How does a small antibody domain grip a surface where oily and charged groups sit side by side? The site considered here, on a bacterial MoaD/ThiS family protein, mixes the rings of several phenylalanines with the carboxylates of aspartate and glutamate. Covering the rings can release ordered water, but covering a carboxylate is costly unless something replaces the water it loses.

The target sequence: MLTVRLTPHLKRFFPVPDEVQVDATTLPEMVQRLDDLWPGLGFYVVDERGALRENVAIWVDGTRLLDRSRFGEPVRDGAVVHVMQALSGG

The starting binder, a nanobody (VHH): QVQLQESGGGLVQAGGSLRLSCAASGTTVSTYVVGWYRQAPGKERELVAGIFPNGPGDYADSVKGRFTISRDNAKNTVYLQMNSLKPEDTAVYYCAVFRRRSGYGFSYNVYWGQGTQVTVSS

Residues are numbered sequentially along each chain, not by an antibody scheme. All the structures, and every gain, loss or tie, are computed rather than measured. Each step makes one swap in the parent, the best design up to that point.

What does D58E do in CDR2? The binder's Asp58 lies against the target's Phe13, and glutamate keeps the charge while adding a methylene.

Result: The variant comes out behind in the prediction, and the parent stays. No reliable bound arrangement emerges, so there are no new contacts to interpret. A longer acid may simply be a poor neighbor for this aromatic patch.

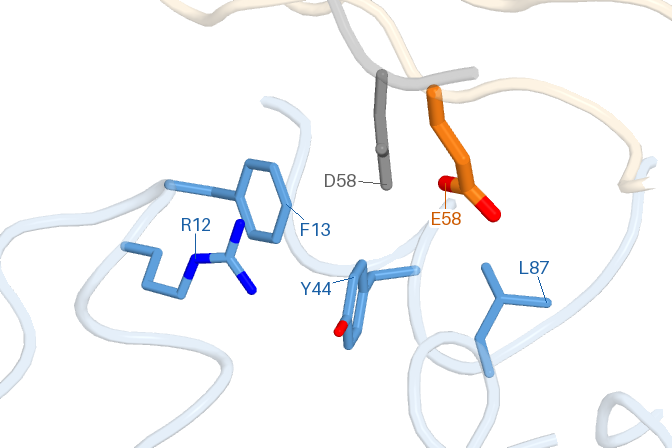
D58E near the target's Arg12, Phe13, Tyr44 and Leu87, with the old side chain gray, the new one orange and target residues blue. Throughout, dashed lines are the polar contacts of just the one model drawn; the text follows the consensus of the predictions, so the two can differ.

How does G105V fare in CDR3? The binder's Gly105 only grazes the target's Pro28, Glu29 and Gln32, and valine adds a branched, nonpolar side chain.

Result: The predicted effect is negative, and the swap is dropped. The placement of the binder is again uncertain. Valine may crowd the loop or forbid a backbone shape that glycine allows.

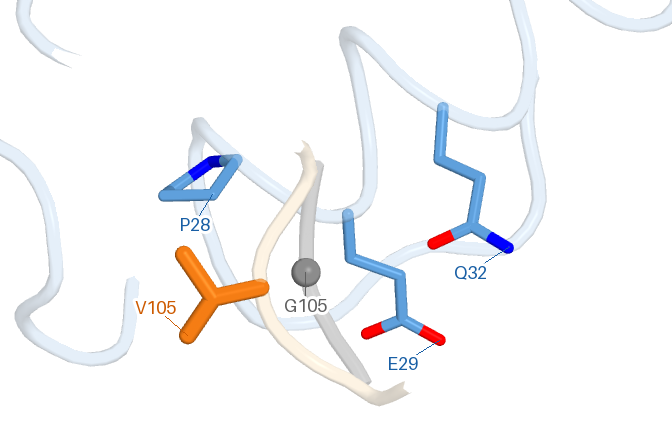
G105V beside the target's Pro28, Glu29 and Gln32.

What follows from P56A? The binder's Pro56, in CDR2, rests its ring on the target's Phe13. Alanine is smaller and leaves the backbone freer.

Result: This is a better predicted binder, and it becomes the parent. Ala56 makes only light contact with Phe13, but the binder's Asn54 gains a hydrogen bond to that residue's backbone, and the binder's Tyr108 now meets the target's Glu48. Removing the proline plausibly lets CDR2 settle into a better position.

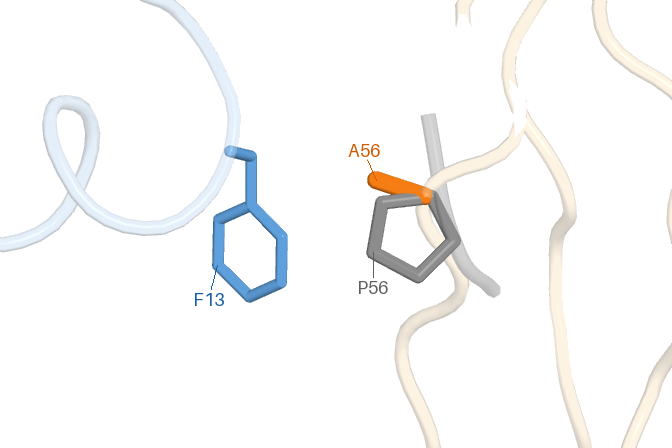
P56A next to the target's Phe13.

What happens with Y108H? In CDR3, the binder's Tyr108 hydrogen-bonds to the backbone of the target's Phe43 and leans on Glu48. Histidine offers a shorter polar ring.

Result: The swap is predicted to be severely damaging and is discarded. His108 keeps no consistent contact with the target. Although histidine can form hydrogen bonds, it probably lacks the reach to reproduce this one.

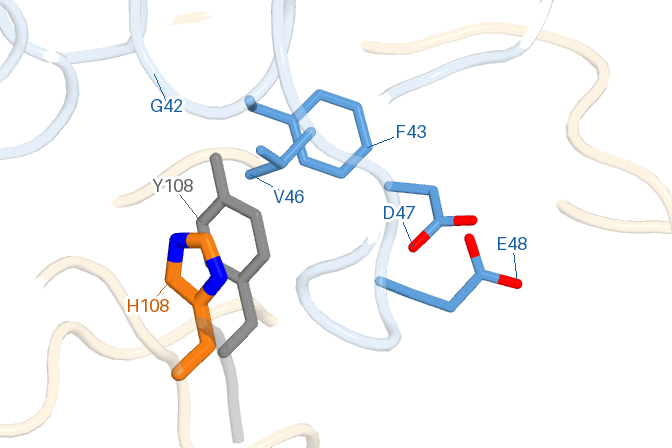
Y108H with the target's Gly42, Phe43, Val46, Asp47 and Glu48.

What about S107G, one position earlier? The binder's Ser107 brushes the target's Arg49 and Gly50, and glycine removes its side chain.

Result: The change is predicted to be tolerated, with no real gain, so the parent keeps serine. Gly107 still skims the target's Gly50. The serine hydroxyl seems to contribute little.

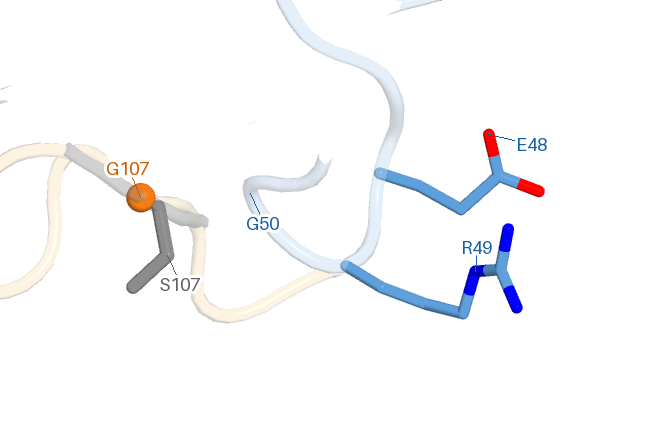
S107G near the target's Glu48, Arg49 and Gly50.

How does G105H compare with the parent? Here the binder's Gly105 makes glancing contact with the target's Pro28 and Gln32. Histidine brings a flat, polar ring.

Result: It comes out behind in the prediction, and glycine stays. His105 touches the same residues just as lightly, so the added bulk earns nothing. With valine also unfavorable, the likely explanation is that this part of the loop needs glycine's small size or flexibility.

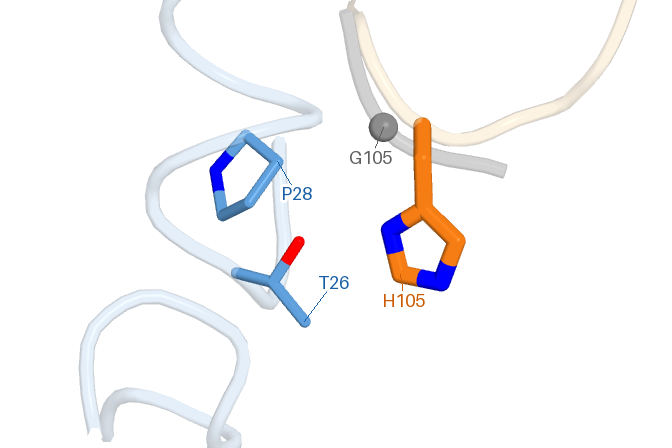
G105H alongside the target's Thr26 and Pro28.

What does A56R bring to CDR2? The binder's Ala56 sits at the edge of the target's Phe13, and arginine is long and positively charged.

Result: The predicted effect is neutral, and alanine is retained. Arg56 lies along Phe13 and hydrogen-bonds to the backbone of the target's Arg12. Those gains may be offset by the cost of ordering a flexible side chain. Since such different residues perform alike, the earlier benefit probably came from losing proline.

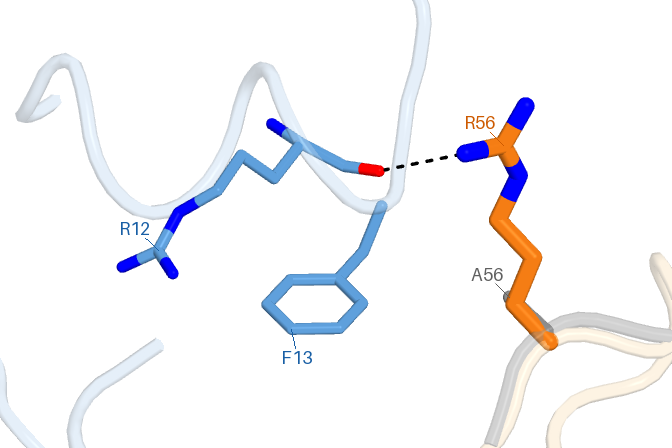
A56R with the target's Arg12 and Phe13.

Where does N54M lead? The binder's Asn54, also in CDR2, hydrogen-bonds to the backbone of the target's Phe13. Methionine replaces its amide with a flexible, nonpolar chain.

Result: The swap is computed to be unfavorable and is not kept. Met54 contacts the target's Pro15, but the hydrogen bond is gone, and the binder's Lys64 comes close to the similarly charged Arg12 of the target. The new nonpolar contact apparently does not repay the lost polar one.

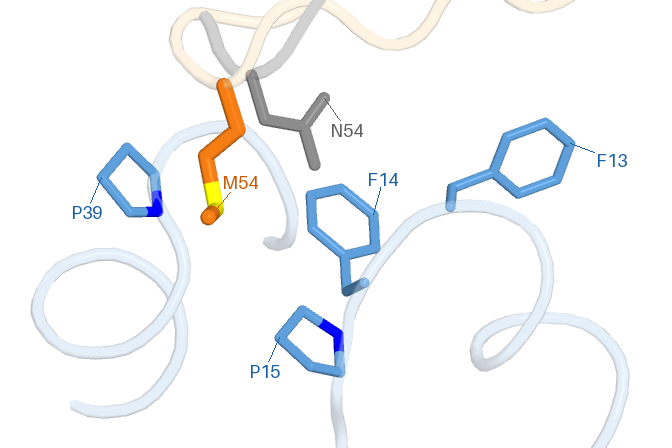
N54M among the target's Phe13, Phe14, Pro15 and Pro39.

What is the effect of G103L? The binder's Gly103, in CDR3, has only a faint contact with the target's Gln32, and leucine adds hydrophobic bulk.

Result: The prediction is essentially unchanged, as is the parent. Leu103 finds no lasting partner. The binder's Phe52 loses contact with the target's Phe43, and the binder's Lys64 nears the target's Arg12, both without evident cost. Position 103 probably lies outside the working interface.

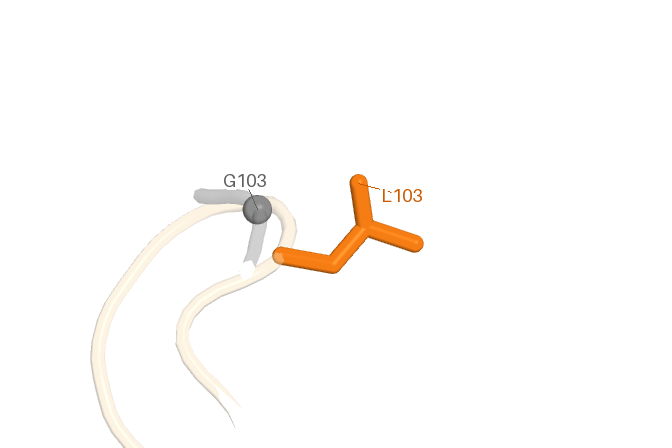
G103L, with no target residue close enough to be drawn.

How does the design respond to P53G? The binder's Pro53, in CDR2, sits against the target's Pro39. Glycine removes both the ring and its restraint on the backbone.

Result: The variant comes out far behind in the prediction and is set aside. Gly53 has no stable contact, although the binder's framework Leu47 picks up the target's Leu87. Unlike Pro56, this proline appears valuable, probably for its nonpolar surface, its rigidity or both.

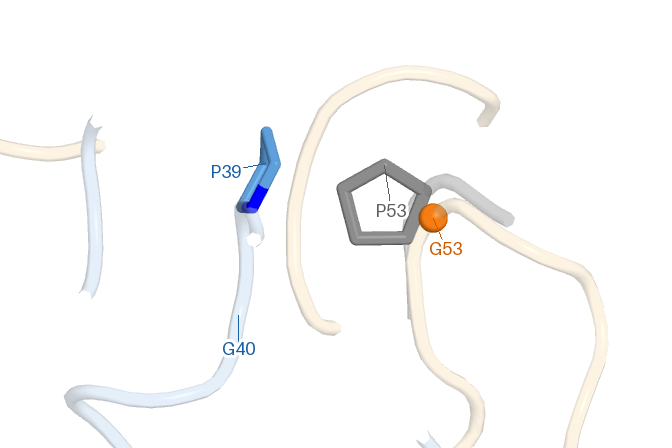
P53G opposite the target's Pro39 and Gly40.

What does F98S do at the base of CDR3? The binder's Phe98 touches the target's Phe43 and Glu48, and serine is much smaller and polar.

Result: This is a poorer predicted binder, so phenylalanine remains. Ser98 still contacts Phe43 but no longer reaches Glu48. It is probably too short to fill the space between the proteins.

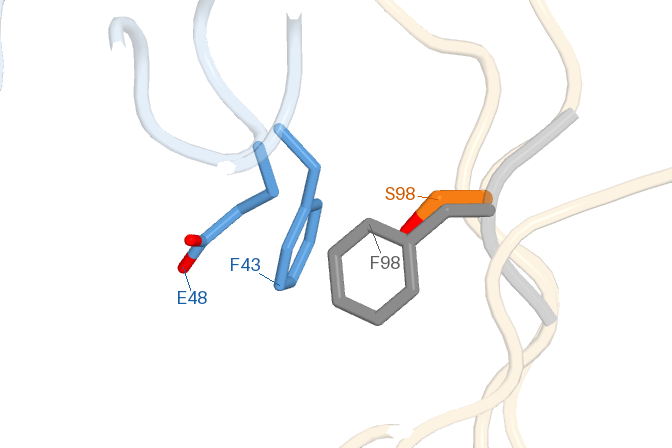
F98S facing the target's Phe43 and Glu48.

What comes of R101N? The binder's Arg101, in CDR3, has no persistent target contact. Asparagine shortens it and removes its charge.

Result: The swap is predicted to be tolerated without being an improvement, and it is not carried forward. Asn101 is equally uninvolved. The binder's Tyr104 gains packing and a hydrogen bond with the target's Glu29, while the binder's Phe98 loses the target's Glu48. These shifts may cancel out.

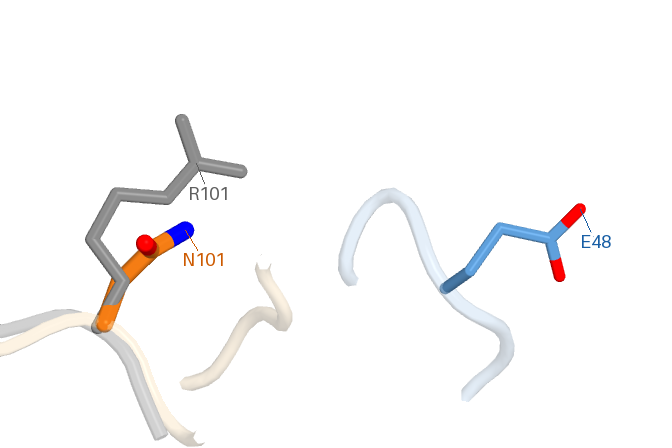
R101N with the target's Glu48.

What happens with D58L? In the current parent, the binder's Asp58 contacts the target's Phe13 and hydrogen-bonds to its Tyr44. Leucine has a similar branched shape but no charge.

Result: The swap is predicted to be advantageous and joins P56A in the parent. Leu58 nestles against the target's Phe13 and Phe43. The hydrogen bond disappears, as does a contact between the binder's Phe52 and the target's Tyr44. Taken with the glutamate result, this suggests that the aromatic patch prefers a hydrocarbon to a carboxylate, even one with a hydrogen-bond partner.

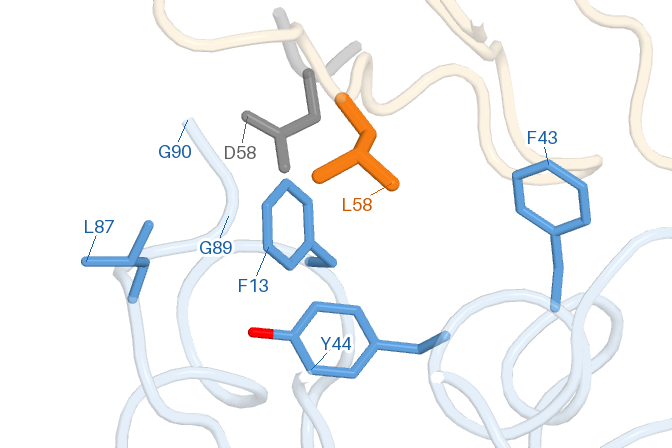
D58L near the target's Phe13, Phe43, Tyr44 and Leu87.

How does V110F play out? The binder's Val110, in CDR3, abuts the target's Glu48. Phenylalanine is also nonpolar but considerably larger.

Result: The predicted effect is strongly negative, and valine stays. Phe110 reaches the target's Phe43 as well as Glu48, but its neighbors shift. The binder's Tyr108 trades packing against the target's Phe43 for Val46, and the binder's Phe106 loses the target's Asp35 and Gly42. The large ring seems to displace more useful contacts than it makes.

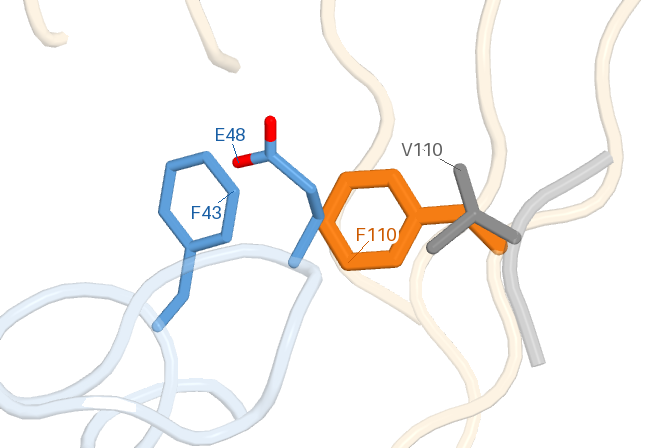
V110F beside the target's Phe43 and Glu48.

What does F98H change? The binder's Phe98 lies against the target's Phe43 and Glu48. Histidine keeps a flat ring while introducing polar nitrogens.

Result: The variant comes out far ahead in the prediction and becomes the parent, carrying P56A/D58L/F98H. His98 touches the same residues, and the binder's Leu58 loses the target's Phe43, so the contacts alone do not explain the gain. One reading also fits the serine result: a ring is needed to fill the space, and a polar ring is a better neighbor for a carboxylate.

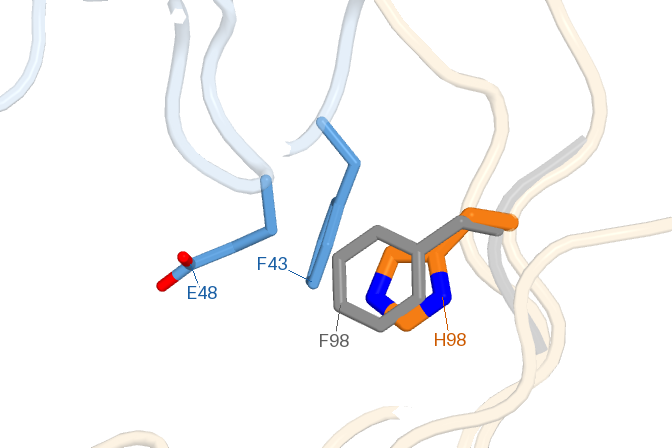
F98H with the target's Phe43 and Glu48.

What is the consequence of F106T? The binder's Phe106, in CDR3, sits among the target's Pro28, Val31, Gln32, Asp35, Gly42 and Val46. Threonine is small and bears a hydroxyl.

Result: The swap is computed to be highly unfavorable, and the parent stands. Thr106 gives up those contacts and merely grazes the target's Gly50, while the binder's Tyr108 gains the target's Gly42 and loses Glu48. The phenyl ring most likely anchors CDR3 in a hollow that threonine cannot fill.

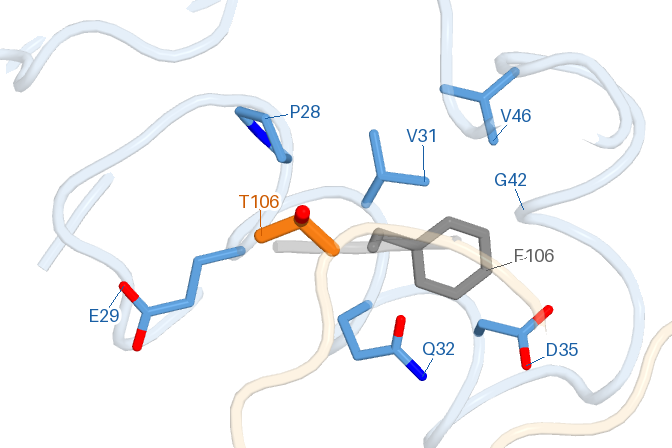
F106T with the target's Pro28, Val31, Gln32, Asp35, Gly42 and Val46.

The best design overall is P56A/D58L/F98H. It is a far better predicted binder than the start, and its interface is modelled with confidence.

Its sequence: QVQLQESGGGLVQAGGSLRLSCAASGTTVSTYVVGWYRQAPGKERELVAGIFPNGAGLYADSVKGRFTISRDNAKNTVYLQMNSLKPEDTAVYYCAVHRRRSGYGFSYNVYWGQGTQVTVSS

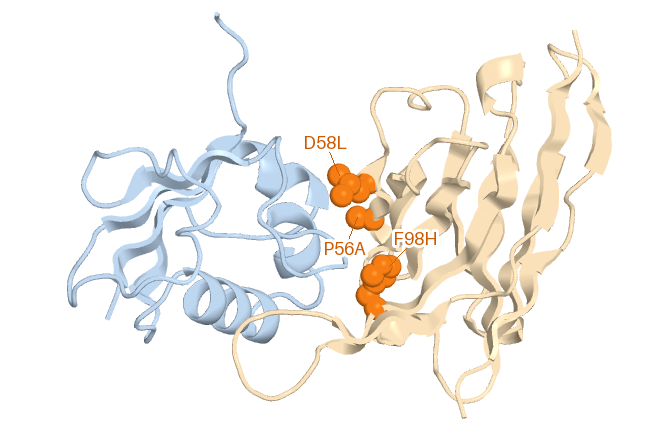
The whole final complex, with the target pale blue, the binder pale orange and the side chains that differ from the start as orange spheres.

So what does this target want? Around its Phe13, Phe14, Pro39, Gly40 and Phe43, the predictions favor a largely nonpolar binder surface, including leucine at 58 and proline at 53. Asparagine at 54 supplies a backbone hydrogen bond, and position 56 does better with alanine than proline, with arginine a comparable choice. The binder's Val33, Leu47 and Phe52 also cover this patch, though they were never varied.

In CDR3, the predictions favor a large ring at 106 against the target's helical surface, tyrosine at 108 to reach the backbone of the target's Phe43, and histidine at 98 where that phenylalanine adjoins Glu48. The binder's Arg100 forms salt bridges with the target's Asp35 and Asp36, but its contribution is untested. Binder positions 101, 103 and 107 accept the swaps tried with little predicted change.

The predictions argue against an acid at binder position 58, added bulk at 105 or 110, losing the hydrogen bond at 54, and shrinking the side chains at 53, 106 or 108, or cutting 98 down to serine. They favor side chains that match the size and polarity of their surroundings over those that simply add contacts.